Scientist: Let's put the two chains down first, numbered sequentially from the first residue shown.
Target, the sulfur carrier protein TusA from Enterobacterales: MILNLIGLRCPEPIMVIRKTIRNIKKNEKILVLSDDPATKRDIPNFCYFMEHQLLKHEITIKPYRFLLKKGL
Binder, the starting nanobody: QVQLQESGGGLVQPGGSLTLSCAASGYTSSIQAMGWFRQAPGKENEGVAAILLKFGVTTYADSVKGRFTISRDNAKDTVYLRMNSLKPEDTAIYYCASSKVFTRLAEYYDYWGQGTQVTVSS
Where does the binder sit?

Colleague: On a mostly greasy patch of the target: the first strand (M1, I2, L3, N4), the loop residues I6, L8 and I24, and one helix face (E12, V16, K19, T20, N23). The binder's CDR2 brings F55 to M1, N23 and I24, V57 to V16 and K19, and T59 to E12 through a hydrogen bond. Framework K65 forms a salt bridge with E12. In CDR3, V101 and F102 lie along the strand, T103 meets N4, and L105 meets I6. All of this, including every binding effect we discuss, is computed; none of it has been measured in a laboratory.

Scientist: Take L52N, in CDR2. Would it be expected to raise or lower predicted binding?

Colleague: Lower it, most likely. L52 has only light contact with the target's L3 and T20, and the model finds no reliable placement for N52. Probably a polar amide is a poor swap for a greasy side chain here. The starting design stays the working design.

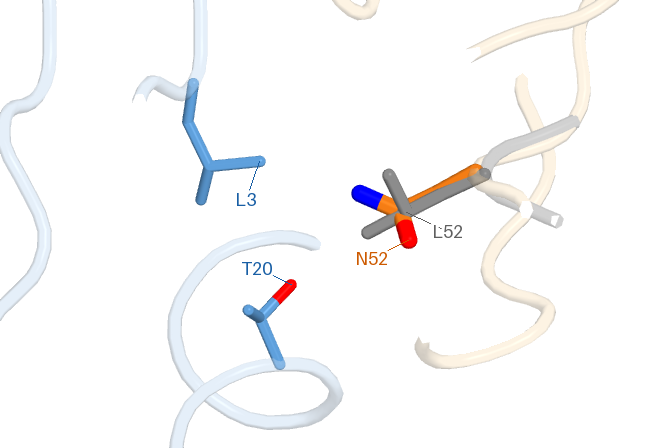
L52N laid onto the earlier pose, with the old side chain gray, the new one orange, and target residues L3 and T20 blue. These views use one predicted model apiece and draw its polar contacts as dashes; the description keeps to bonds found in a majority of the models.

Scientist: Next, Y108K in CDR3. Is it predicted to improve, impair or maintain binding?

Colleague: It likely impairs it. Y108 lightly touches the target's N4 and I6, and K108 has no dependable pose. A plausible reason is that lysine swaps an aromatic ring for a charged chain beside greasy I6. The working design is unchanged.

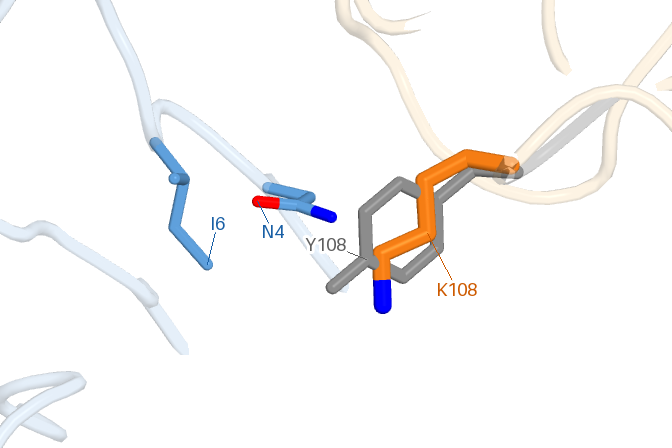
Y108K laid onto the earlier pose, with target residues N4 and I6.

Scientist: Now a pair, T59S + R104G, one in CDR2 and one in CDR3. Is it predicted to strengthen the binder's hold?

Colleague: No, the hold is predicted to get weaker. T59 hydrogen-bonds to the target's E12, and R104 lightly touches L8 and E12. Neither replacement is placed with confidence. Both new side chains are smaller, which may cost contact, but the pair can't tell us which substitution matters. We keep the working design.

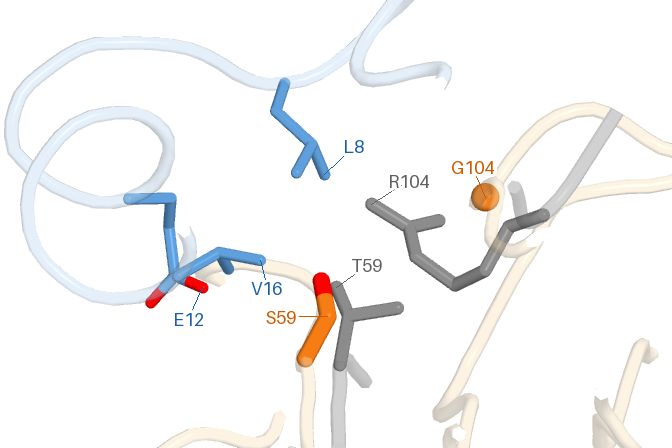
T59S + R104G, with target residues L8, E12 and V16.

Scientist: Back to position 52, with L52I. Which way does predicted binding move?

Colleague: Upward. Where L52 has only glancing contact with L3 and T20, I52 sits firmly against the target's M1. Nearby, F102 gains a backbone-to-backbone hydrogen bond with I2 and a contact with L5. Isoleucine is as greasy as leucine but branched differently, so shape is the likely difference. I52 joins the working design.

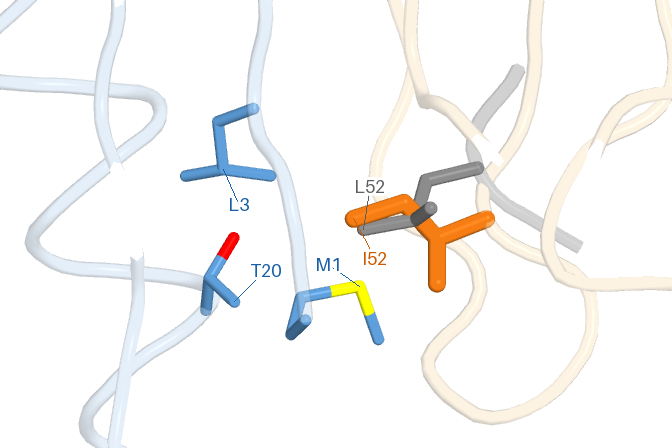
L52I, with target residues M1, L3 and T20.

Scientist: And I52R at the same place: upgrade or downgrade?

Colleague: A severe downgrade, by prediction. I52's contact with the target's M1 has no reliable successor, since R52 isn't confidently placed. A charged side chain is probably costly in a spot that suits a greasy one. I52 stays.

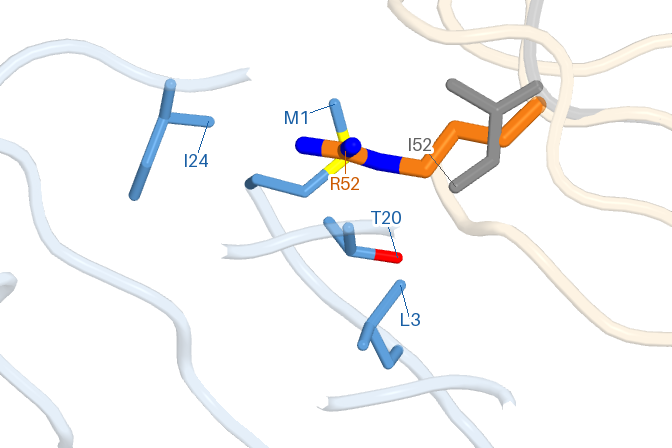
I52R laid onto the earlier pose, with target residues M1, L3, T20 and I24.

Scientist: Y108H, then. Would you expect predicted binding to rise or fall?

Colleague: Fall, most likely. This one is instructive, because Y108 only grazes the target's N4 while H108 hydrogen-bonds to it. The extra bond doesn't rescue the variant. Perhaps histidine's smaller, more polar ring gives up more than the bond returns, though the contacts alone don't show that. Y108 remains.

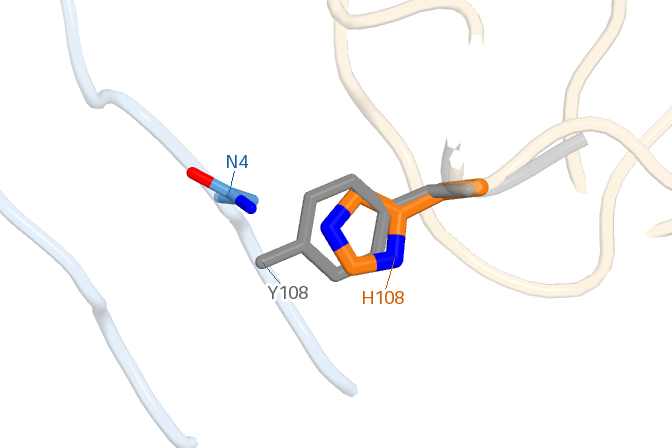
Y108H, with target residue N4.

Scientist: What about V101E in CDR3: is it expected to improve, impair or maintain binding?

Colleague: It is predicted to improve binding. V101 rests on the target's I2. E101 keeps that contact and adds a hydrogen bond to N4, so the likely gain is a polar partner for N4 at no cost to the I2 contact. The working design now carries I52 and E101.

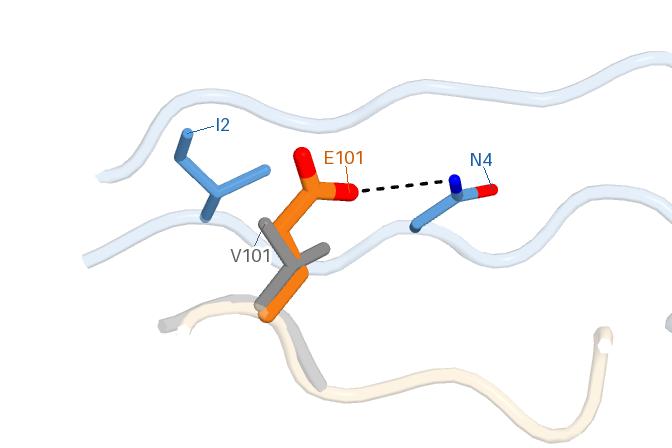
V101E, with target residues I2 and N4.

Scientist: Another pair, T59L + R104L. Is it predicted to strengthen the hold?

Colleague: Yes, it is. T59's hydrogen bond to the target's E12 goes, and L59 rests on L8 instead. R104 barely met L8, and L104 has no steady contact with the target. There are side costs: the binder's D62 now lies near E12, both negative, and F102 loses L5. Greasy contact with L8 may outweigh these, but the two substitutions came together, so the credit is shared. Both join the working design.

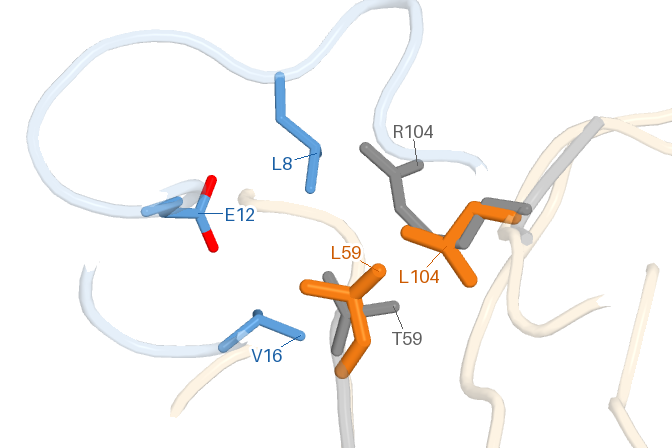
T59L + R104L, with target residues L8, E12 and V16.

Scientist: F55R + F102I changes both loops. Which direction does predicted binding move?

Colleague: Sharply downward. F55 covers the target's M1, N23 and I24. F102 covers L3 and V16, and its backbone hydrogen-bonds with the backbone of I2 and N4. Neither R55 nor I102 has a trustworthy pose. Both substitutions remove an aromatic ring, a likely loss on this greasy surface, but their shares can't be separated here. Both phenylalanines stay.

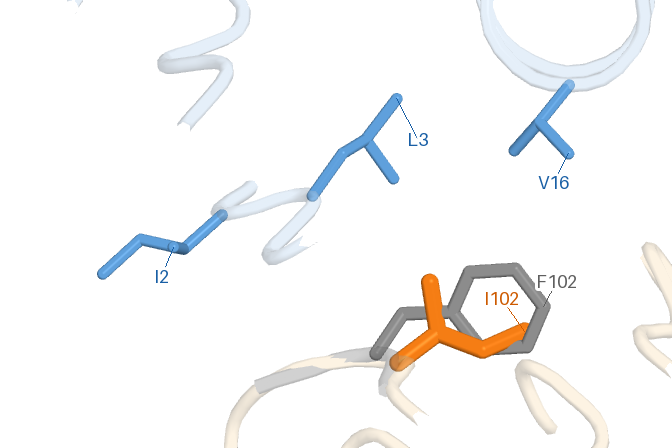
The F102I part of the variant laid onto the earlier pose, with target residues I2, L3 and V16.

Scientist: Position 55 alone, then: F55H. Upgrade or downgrade?

Colleague: A downgrade, by prediction. H55 still touches the target's M1, N23 and I24, and its side chain adds a hydrogen bond to N23's backbone. The contact list alone would suggest a gain. A possible reason for the loss is that histidine is smaller and more polar than phenylalanine, so it suits M1 and I24 less well. F55 is kept.

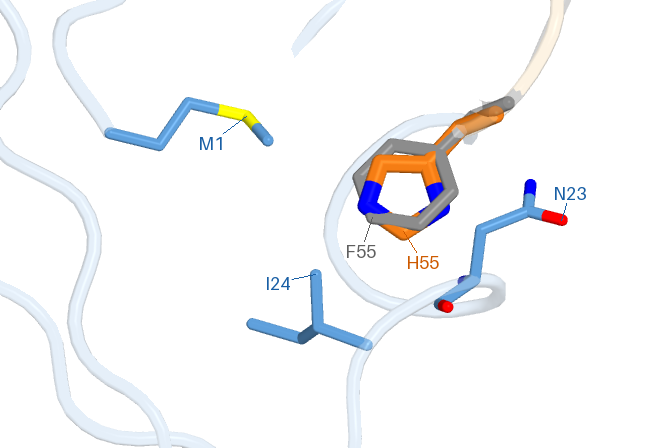
F55H, with target residues M1, N23 and I24.

Scientist: Still in CDR2, V57S. Does predicted binding go up or down?

Colleague: Down, most likely, and by a lot. V57 lies against the target's K19, and so does S57, so the contacts don't explain the size of the drop. Serine is smaller and more polar, which may mean less greasy burial. V57 stays.

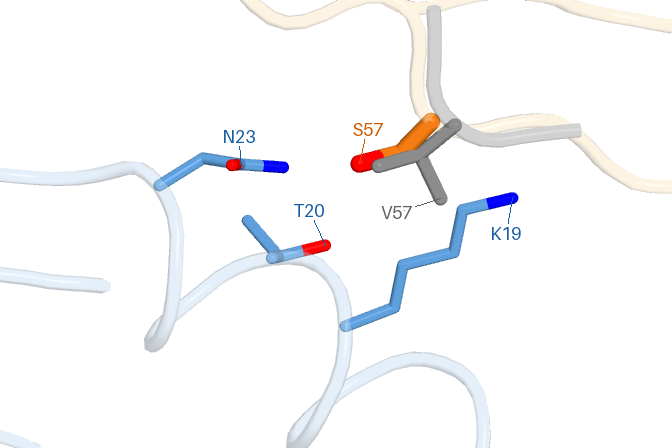
V57S, with target residues K19, T20 and N23.

Scientist: F102W + L105N, both in CDR3. How does predicted binding fare?

Colleague: It is likely badly impaired. F102 has its strand hydrogen bonds and its contacts with the target's L3 and V16, while L105 rests on I6. Neither W102 nor N105 is confidently placed. Tryptophan may be too large, and asparagine too polar beside I6, but the pair leaves the blame undivided. The working design holds.

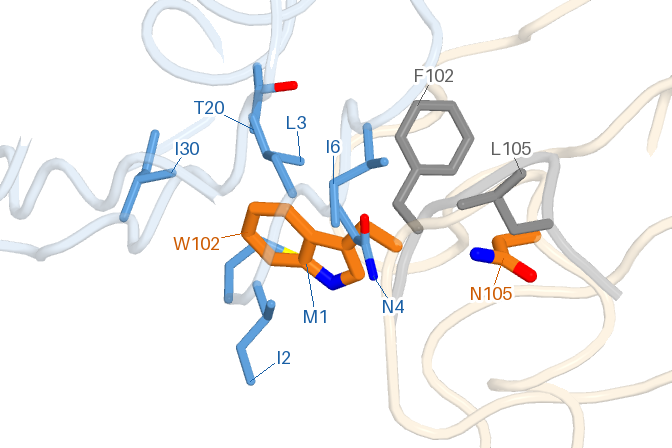
F102W + L105N laid onto the earlier pose, with target residues M1, I2, L3, N4, I6, T20 and I30.

Scientist: F55H + F102L brings H55 back with a new partner. Is it predicted to strengthen the hold?

Colleague: No, binding is predicted to get much weaker. H55 keeps F55's contacts and again bonds to N23's backbone. L102 keeps the backbone bonds to the target's I2 and N4 and the contact with L3, but loses V16. T103's side chain also loses its hydrogen bond to N4's backbone. New contacts from V57 to T20 and L59 to V16 don't compensate. F55H alone was already unfavorable, but how much F102L adds isn't settled by this pair. Nothing carries forward.

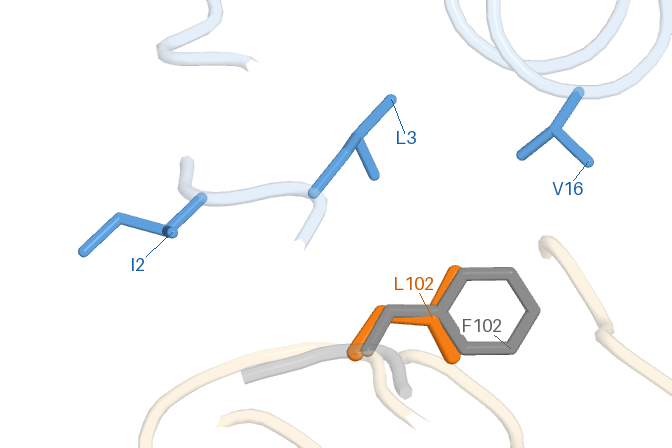
The F102L part of the variant, with target residues I2, L3 and V16.

Scientist: L59P, in CDR2. Which way?

Colleague: Steeply downward, the model says. L59 rests on the target's L8, and P59 has no dependable pose. Proline is smaller and more rigid, so it probably can't stand in for leucine. L59 stays.

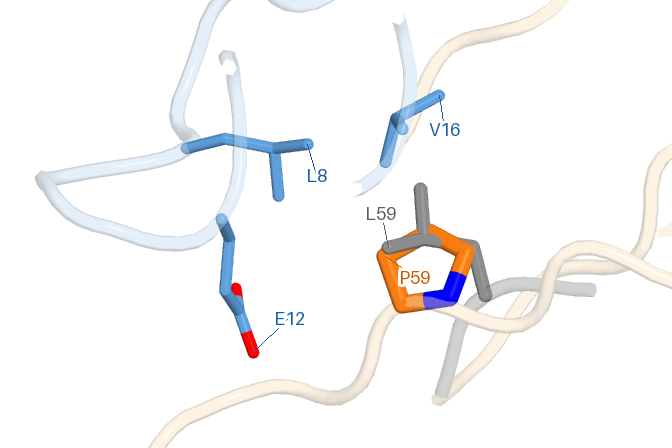
L59P, with target residues L8, E12 and V16.

Scientist: I52V + V57N, also in CDR2: upgrade or downgrade?

Colleague: A large downgrade, by prediction. I52's contact with the target's M1 and V57's with K19 both lack a confident replacement. Asparagine is polar where valine was greasy, and V52 is slightly smaller than I52. Either could contribute, and the pair doesn't say which dominates. The working design is unchanged.

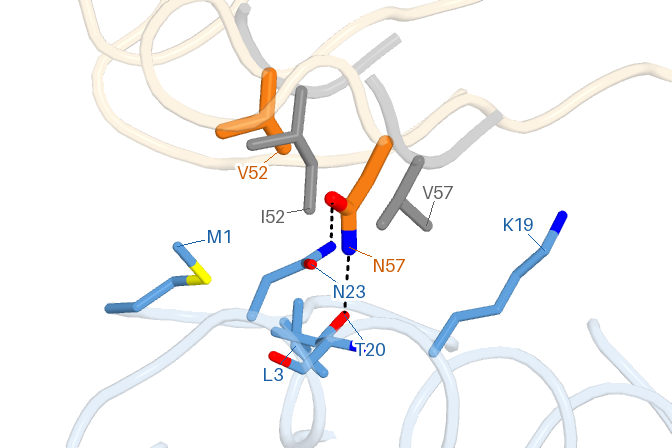
I52V + V57N, with target residues M1, L3, K19, T20 and N23.

Scientist: L59Y keeps a large side chain at 59. Is predicted binding higher or lower with it?

Colleague: Lower, most likely, and strongly so. L59's contact with the target's L8 has no reliable counterpart from Y59. Tyrosine is bulkier and carries a polar hydroxyl, so it may simply not fit where leucine does. L59 remains.

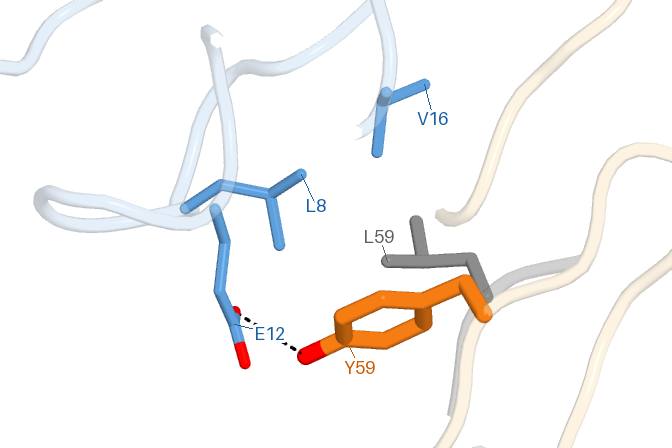
L59Y, with target residues L8, E12 and V16.

Scientist: F102L by itself: is it expected to improve, impair or maintain binding?

Colleague: It is predicted to impair binding, and severely. L102 keeps the backbone bonds to the target's I2 and N4 and the contact with L3, but not the one with V16. L59 picks up L5 and V16, which isn't enough. With the substitution isolated, the loss is its own, probably because leucine lacks phenylalanine's broad aromatic ring. F102 stays.

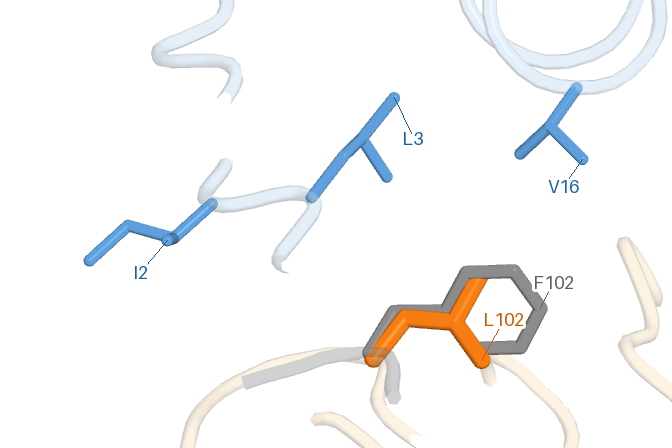
F102L, with target residues I2, L3 and V16.

Scientist: And I52V by itself. Is it predicted to strengthen the hold?

Colleague: No, the hold is predicted to weaken. V52 still touches the target's M1, and L59 gains V16, so the contacts don't account for the drop. Valine is one carbon smaller, which may leave the spot less well filled. I52 is kept.

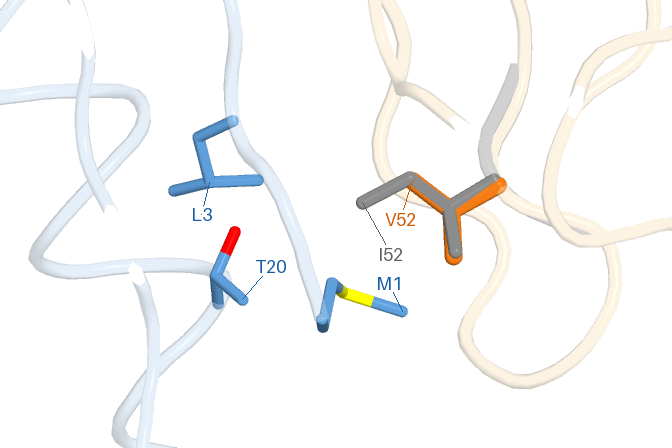
I52V, with target residues M1, L3 and T20.

Scientist: So what is the best design overall?

Colleague: The starting nanobody with L52I, V101E, T59L and R104L. It is predicted to bind far better than the start, though confidence in its modelled interface is only moderate.
Best design: QVQLQESGGGLVQPGGSLTLSCAASGYTSSIQAMGWFRQAPGKENEGVAAIILKFGVTLYADSVKGRFTISRDNAKDTVYLRMNSLKPEDTAIYYCASSKEFTLLAEYYDYWGQGTQVTVSS

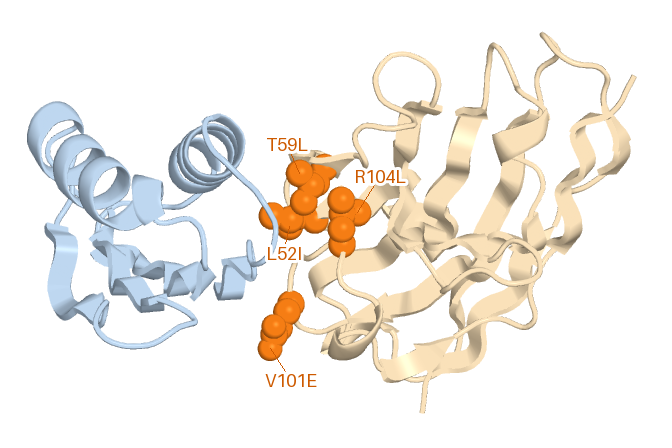
The whole final complex, with the target pale blue, the binder pale orange, and the side chains that differ from the start as orange spheres.

Scientist: What does this target want from a binder?

Colleague: Mainly greasy side chains of the right size, with a few polar contacts at the edges. The predictions favor these choices:

In CDR2, they favor isoleucine at 52 against M1; leucine and valine fare worse, and arginine much worse. They favor phenylalanine at 55 over histidine, even with histidine's extra hydrogen bond. Valine suits 57 by K19, and serine is much worse. Leucine suits 59 against L8, where proline and tyrosine both fail badly in the model.

In CDR3, F102 looks central: its ring covers L3 and V16, and leucine can't replace it even with the backbone bonds intact. Glutamate at 101 serves both I2 and N4. Tyrosine at 108 beats lysine and histidine. L105 against I6 looks worth keeping, but it was changed only alongside F102. The role of 104 is unclear, since it too changed only in pairs.

Near E12, K65's salt bridge makes sense, while D62's negative charge is a possible weak point; neither was varied. The predictions also advise against polar or charged groups at the greasy CDR2 positions, and against counting a new hydrogen bond as a gain if it costs a well-fitted side chain.